# Substitutions in a minibinder against a Streptomyces thioredoxin domain-containing protein

The target is a thioredoxin domain-containing protein from Streptomyces.

Target sequence: MDPGAREKAPALAGEDLDGRAVSLAGFHGQVVVLNVWGSWCAPCRAEADDLERLSRQTRGEGVRFLGINTRDRDRAAAQSFVRAHEVSFPSLHDPDGELLLRFPPAALNPQAIPSTLVIDRRGRIAVSIGGAVTAGQLRPLLDRVVEEGEG

Starting binder sequence: GYTFSIYLQKNPFGKWQLAAFLEKDGDEVLEFVYIPGKGIRIKVKEENIKIEDEEDSIEIISKGEDFIELRVHKKMNLEEIIDFLKELVKLIEQ

Predicted complex (target, then binder):
């Protein structure tokens, strides 16, 4: 999506799965890959290793990954998922799905999990992908946003 | 012991998906994923899986129109777990 057509991402703040404070605003100036997932979600499990690999590969390029863990009533299941897939990036804990409802409907369907969004350096939604994604599908889109520079 | 969890959920196209995993002491030792159109993916992290659950039951933890969460309390080895899950996939494909 062209930069001028981009909507601002909503305010996203809360605790990660370990109880530490995390906010999207804390990543301003970096490109953020947001990933909406749940431990219950089959296609989330299918994409997890690709997302982790891409996260590690792009960390030195001004890219940060931030998960939104939704609809896990007990965070223990989400933590088990994170350990099983060796996920290195934090996730906001959103057991009731309230963070998802803050997005414009065109940007995120809260019933279409997983969803992956790329947030540009100015906090605007540049890419939105419903359904599982591979590193090969995501990397070119991510690179385009990174190359915009917007410094 | 082991905890054997199964999640069934409809995708936006009305087709059922399945995620199942077996936990030992809070860590996953088996993951089974079925996605319509993509098939079955299995990850096994422990060679000698053998559930010693005497209850022989399937508990419905939660249920809605588009999802079912199950906890399985059955004595099973790895082969039996995979066969059980494959039979469940056949049922949801109908």
């Amino acid at each position: 999506m062209d930069p001028g057509a981009r909507e601002k991402a909503p305010a996203l703040a809360g605790e990660d799965l370990d109880g530490r404070a995390v906010s999207l605003a804390g990543f301003h100036g970096q490109v953020v890959v947001l990933n909406v997932w749940g431990s219950w979600c089959a296609p989330c499990r299918a994409e997890a290793d690709d997302l982790e690999r891409l996260s590690r590969q792009t960390r030195g390029e001004g890219v940060r990954f931030l998960g939104i863990n939704t609809r896990d009533r007990d965070r223990a299941a989400a933590q088990s998922f994170v350990r099983a897939h060796e996920v290195s990036f934090p996730s906001l804990h959103d057991p009731d799905g309230e963070l998802l409802l803050r997005f414009p409907p065109a940007a995120l369907n809260p019933q279409a999990i997983p969803s992956t969004l790329v947030i540009d350096r100015r906090g605007r939604i540049a890419v939105s992908i419903g359904g599982a994604v591979t590193a090969g599908q995501l990397r070119p889109l991510l690179d385009r946003v990174v190359e915009e520079g917007e410094g | 012991g082991y905890t054997f969890s199964i999640y069934l959920q409809k995708n936006p196209f009305g087709k059922w998906q399945l995620a199942a995993f077996l936990e030992k002491d809070g860590d996953e030792v088996l993951e089974f994923v079925y996605i319509p159109g993509k098939g079955i993916r299995i990850k096994v992290k422990e060679e000698n899986i053998k559930i010693e659950d005497e209850e022989d039951s399937i508990e419905i933890i939660s249920k809605g129109e588009d999802f079912i969460e199950l906890r399985v309390h059955k004595k099973m080895n790895l082969e039996e777990i995979i066969d059980f899950l494959k039979e469940l996939v056949k049922l949801i494909e109908q």

Every structure here is predicted, and every binding outcome is computed from those structures rather than measured.

## A19E/E31Q

Q: Does predicted binding go up, go down or stay flat with A19E/E31Q?

A: Down, sharply. Binder E31, on strand 3, lies against the target's R45, forms a salt bridge with it and hydrogen-bonds to target H85. Neutral Q31 holds none of these contacts. On strand 2, E19 still meets target A42, but the binder sits differently. Either the lost charge pair or the bulkier, charged residue at 19 could be responsible. The starting sequence remains the working design.

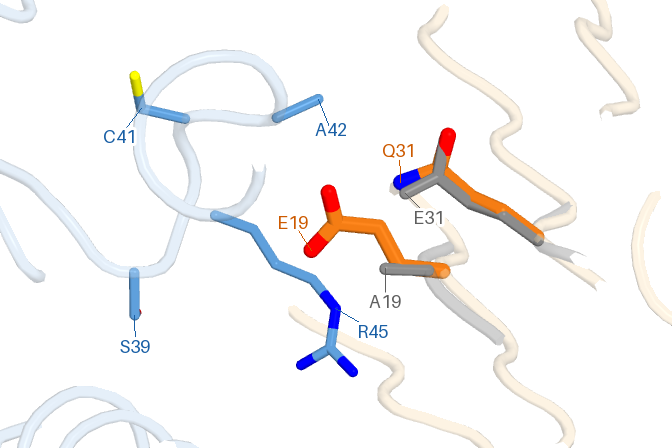
A19E/E31Q with the old binder laid onto the new pose, showing old side chains in gray, new ones in orange and target S39, C41, A42 and R45 in blue. Here and below, any dashes link polar atoms that lie close in one sampled model; the text follows the consensus of the predictions, so the two can differ.

## A19S/L78A

Q: Is A19S/L78A enhancing, neutral or detrimental for modelled affinity?

A: Strongly detrimental. Binder S19 keeps the contact with target A42 and adds a hydrogen bond to the backbone of target W40, so the contacts do not explain the loss. Binder position 78, in helix 1, has no lasting target contact, but shrinking its leucine might loosen the fold. Neither substitution is kept.

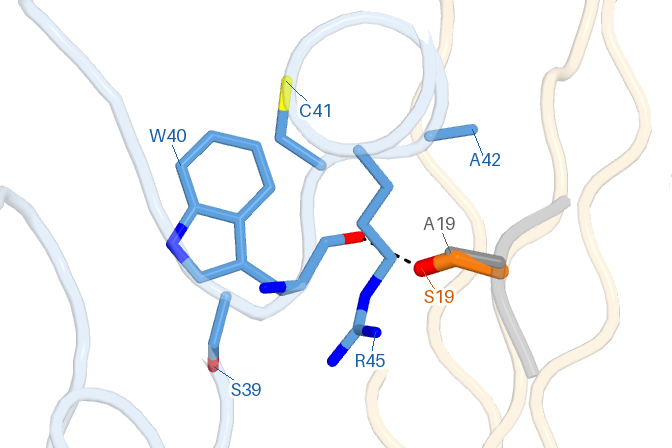
A19S beside target S39, W40, C41, A42 and R45.

## L18M

Q: True or false: L18M and the working design are predicted to bind about equally?

A: False; the variant is predicted to bind better. Leucine and methionine at this strand 2 position both just graze target A42. Elsewhere, binder Q17 gains contact with A42, and binder E69 forms a salt bridge with target R73. Flexible methionine may help indirectly by letting the sheet settle against the target. L18M joins the working design.

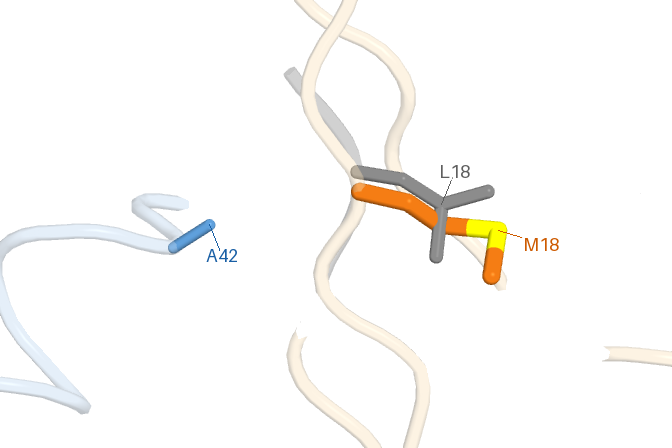
L18M next to target A42.

## K45A

Q: How does K45A alter predicted recognition of the target?

A: Recognition is essentially unchanged. The binder's loop residue K45 hydrogen-bonds to the backbone of target A84, and alanine gives that up. The bond seems to be worth little, perhaps because water serves a flexible lysine equally well. The working design keeps K45.

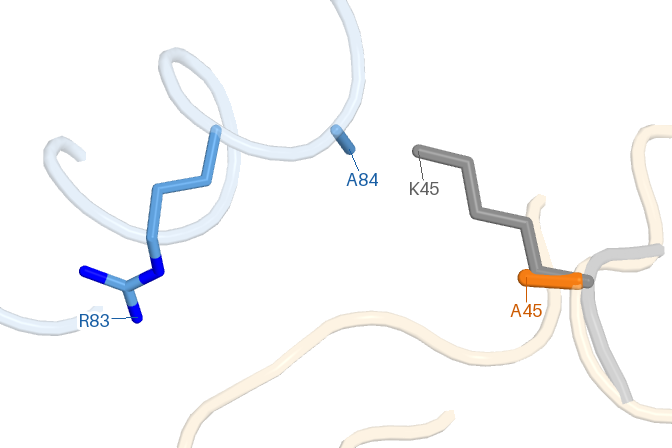
K45A near target R83 and A84.

## F13N/E23I

Q: Up, down or flat: where does F13N/E23I take computed binding?

A: Up. Binder E23, on strand 2, hydrogen-bonds to target S80, whereas I23 only brushes it. Binder loop position 13 has no stable target contact before or after. The contacts offer no clear reason for the gain, although isoleucine favors strands and asparagine suits turns, so either might steady the binder. Both are carried forward.

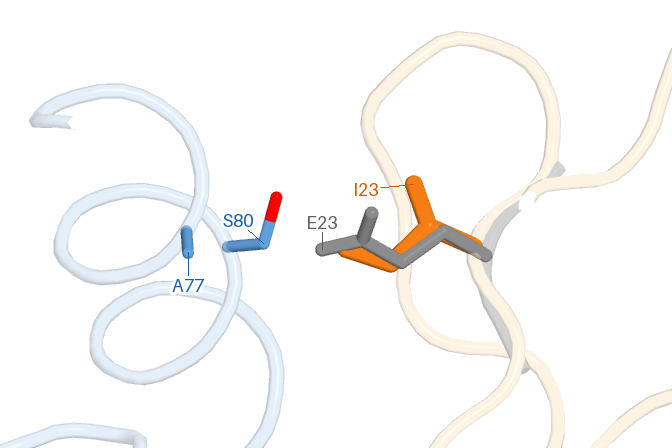
E23I with target A77 and S80.

## I35F/I61Q

Q: How would you classify the expected effect of I35F/I61Q on affinity: enhancing, neutral or detrimental?

A: Detrimental, by a wide margin. Binder I35, on strand 3, rests on target A42 and P43, and the larger F35 also reaches A46. Binder I23 settles onto target S80, but binder Q17 loses target P43, and Q61 gives up a faint contact with target R73. The ring may disturb a close fit, though its effect cannot be separated from that of I61Q. The pair is dropped.

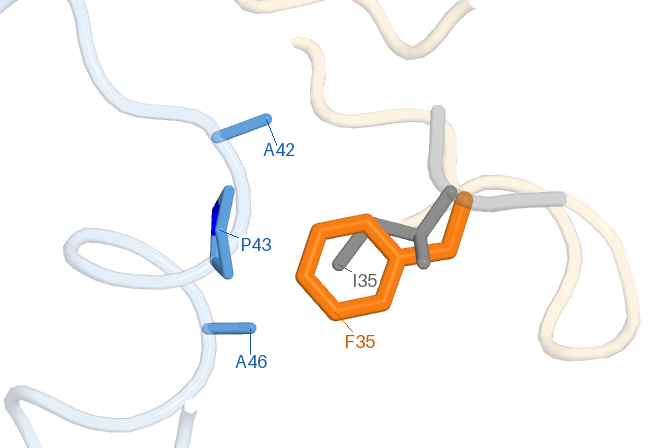
I35F with target A42, P43 and A46.

## F21Y/K43R

Q: F21Y/K43R and the working design have about the same predicted affinity. True or false?

A: True. Binder Y21 lies against target R45 as phenylalanine does. On strand 4, R43 preserves the salt bridge to target D49 and adds a hydrogen bond to target H85, while binder I23 closes onto target S80. Both substitutions conserve the existing chemistry, which may be why little changes. Neither is adopted.

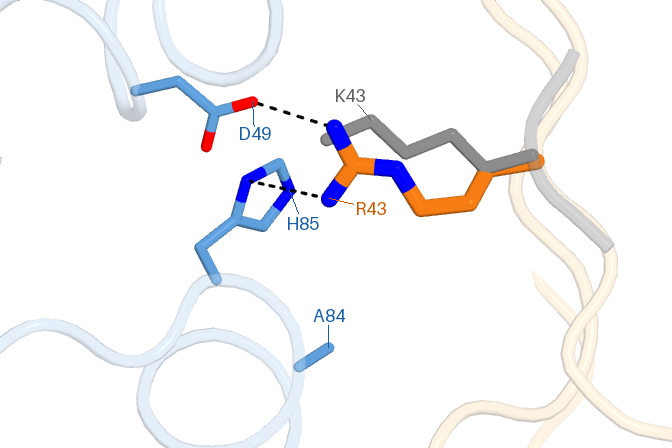
K43R among target D49, A84 and H85.

## E31M/E69Q

Q: What does E31M/E69Q do to recognition in the model?

A: Recognition worsens greatly. No reliable bound arrangement emerges, so the new contacts cannot be read. Methionine cannot reproduce binder E31's salt bridge to target R45 and is a poor hydrogen-bond partner for target H85. Binder E69 only skims target R73 in the working design, making E31M the likelier cause, though it is not tested alone. Both glutamates stay.

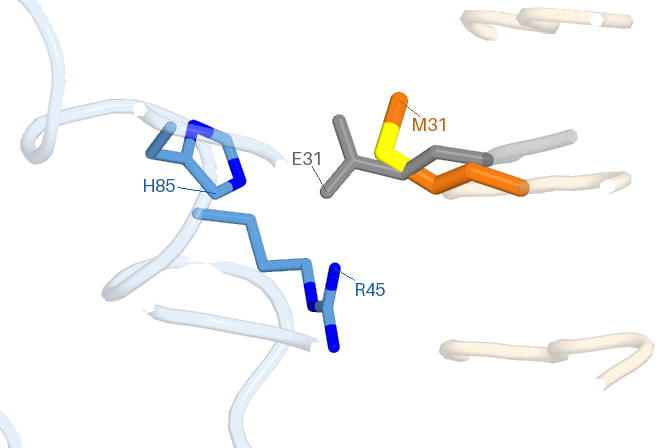
E31M with target R45 and H85.

## I23L/E28K

Q: With I23L/E28K, is predicted binding up, down or flat?

A: Far down. Binder E28, on strand 3, pairs with target R45 and nestles against target S80 and A84. Lysine would put a positive charge beside that arginine, and the variant cannot be placed with confidence. Repulsion seems a better explanation than the modest change at binder position 23, which hardly reaches S80. The working design stands.

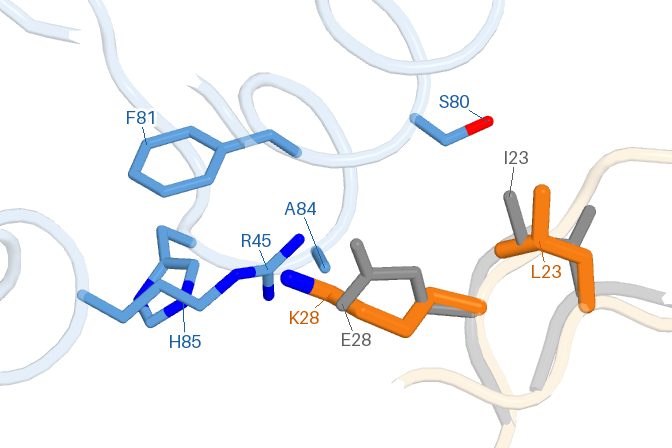
I23L/E28K laid onto the earlier design's pose, with target R45, S80, F81, A84 and H85.

## Q9V

Q: Enhancing, neutral or detrimental: what is Q9V for computed affinity?

A: Neutral. Binder Q9, on strand 1, leans on target W40, and valine does too. The tryptophan apparently needs a surface to rest against more than it needs glutamine's amide. Q9 is retained.

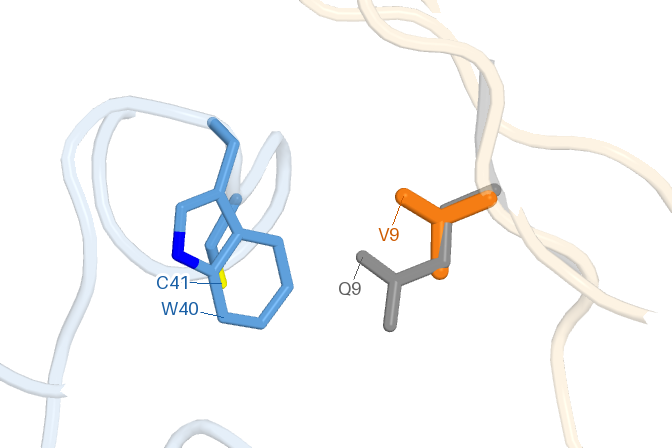
Q9V beside target W40 and C41.

## F21L/R41H

Q: Is it true or false that F21L/R41H roughly matches the working design in predicted binding?

A: False; the prediction favors the variant. Binder L21, on strand 2, lies against target R45 just as F21 does, so that contact needs no aromatic ring. Binder position 41, on strand 4, makes no persistent target contact in either form. The contacts leave the gain unexplained; a better leucine fit or reduced positive charge could contribute. Both substitutions enter the working design.

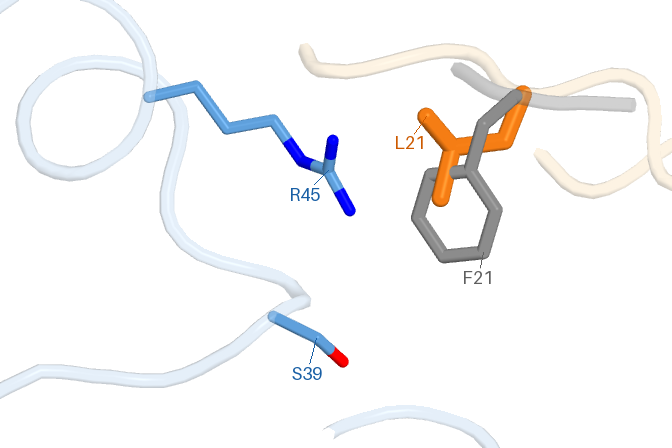
F21L with target S39 and R45.

## I35A

Q: How is I35A expected to change the way the binder recognises the target?

A: Recognition worsens. Binder I35 covers target A42 and P43, while alanine is too short to stay in touch with either. As the only substitution, it suggests that covering this nonpolar patch matters. I35 stays.

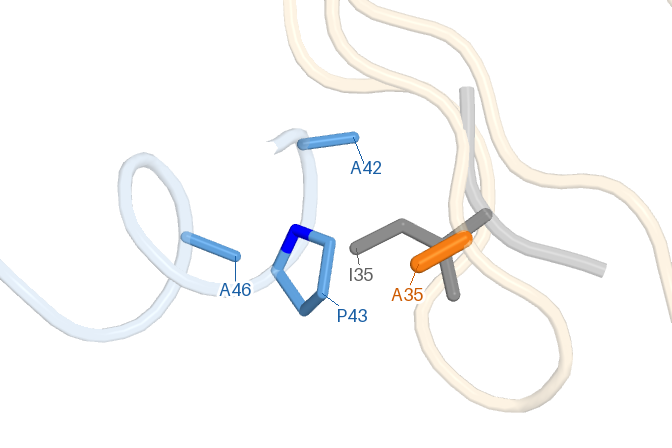
I35A opposite target A42, P43 and A46.

## V33I

Q: Does V33I send modelled binding up or down, or leave it flat?

A: Flat. At this strand 3 position, both valine and isoleucine sit against target A42 and R45. There seems to be room for the extra carbon, but it reaches no new partner. The working design keeps V33.

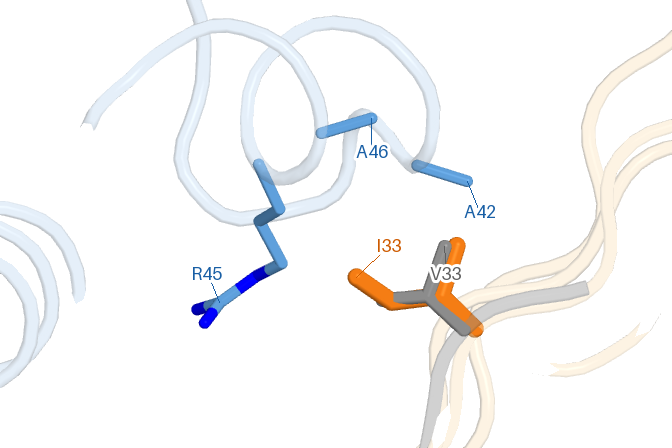
V33I with target A42, R45 and A46.

## G26A/E28M

Q: For predicted affinity, does G26A/E28M count as enhancing, neutral or detrimental?

A: Heavily detrimental. Binder M28 still touches target A84 but loses the salt bridge to target R45 and the contact with S80. The backbone at binder loop position 26 keeps its hydrogen bond to target R83 and loses the one to S80. A new hydrogen bond from binder K43 to target H85 does not compensate. The missing charge, a loop strained without glycine, or both may be to blame. Neither substitution is kept.

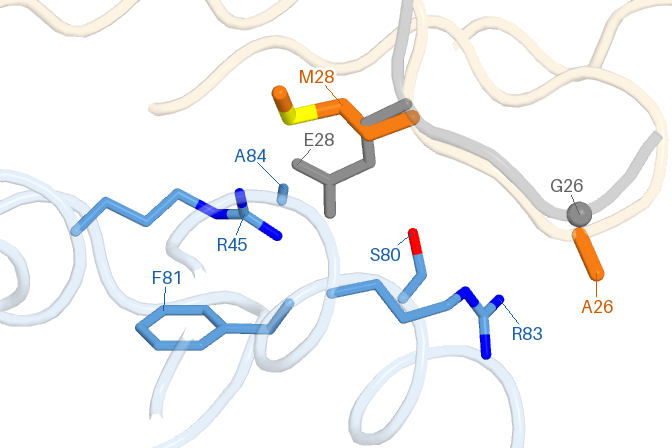
G26A/E28M with target R45, S80, F81, R83 and A84.

## Q17F/E31K

Q: True or false: Q17F/E31K is expected to bind about as well as the working design?

A: False; it is expected to bind far worse. The model finds no dependable placement for it. Binder K31 would bring a positive charge to target R45, where glutamate forms a salt bridge, and the result echoes the other designs that replace E31. Binder Q17 normally rests on target P43, and a bulky phenylalanine there may add to the loss. The working design is unchanged.

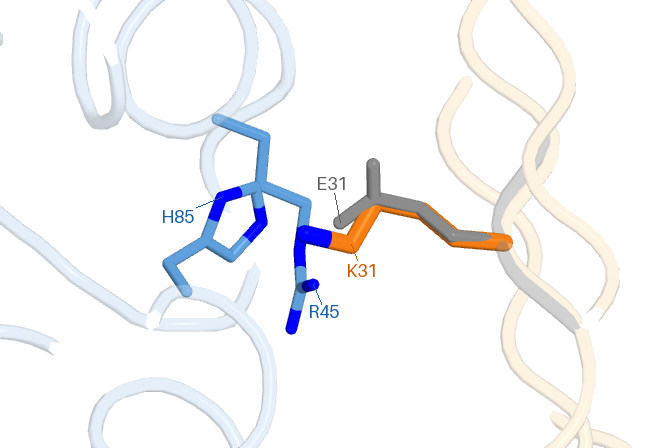
E31K laid onto the earlier design's pose, with target R45 and H85.

## The final design and what the target favors

The best design carries F13N/L18M/F21L/E23I/R41H. It is predicted to bind far better than the start, with a confidently modelled interface.

Final sequence: GYTFSIYLQKNPNGKWQMAALLIKDGDEVLEFVYIPGKGIHIKVKEENIKIEDEEDSIEIISKGEDFIELRVHKKMNLEEIIDFLKELVKLIEQ

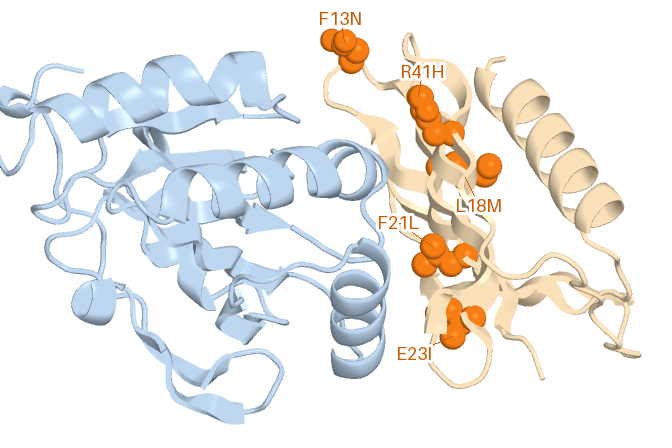
The final complex, with the target in pale blue, the binder in pale orange and side chains that differ from the start as orange spheres.

The predictions favor glutamates at binder positions 28 and 31, both paired with target R45. Every design replacing either fares far worse, although each also carries a second substitution. Binder L21 and V33 give the same arginine nonpolar support.

Around target A42 and P43, the favored surface is a small A19 with branched nonpolar residues at 33 and 35, alongside binder Q17. Binder Y7 and Q9 cover target W40, and valine is tolerated at 9. The backbone of binder G26 bonds to target S80 and R83, while binder D27, K43 and E69 pair with target R83, D49 and R73, respectively.

The predictions argue against neutral or positive residues at binder positions 28 and 31, and against trimming I35 to alanine. Less certainly, they discourage a ring at 35 or replacing A19 or G26. They favor preserving the charge pairs and close nonpolar fit while tuning the neighbouring strand 2, where the best design has nonpolar M18, L21 and I23.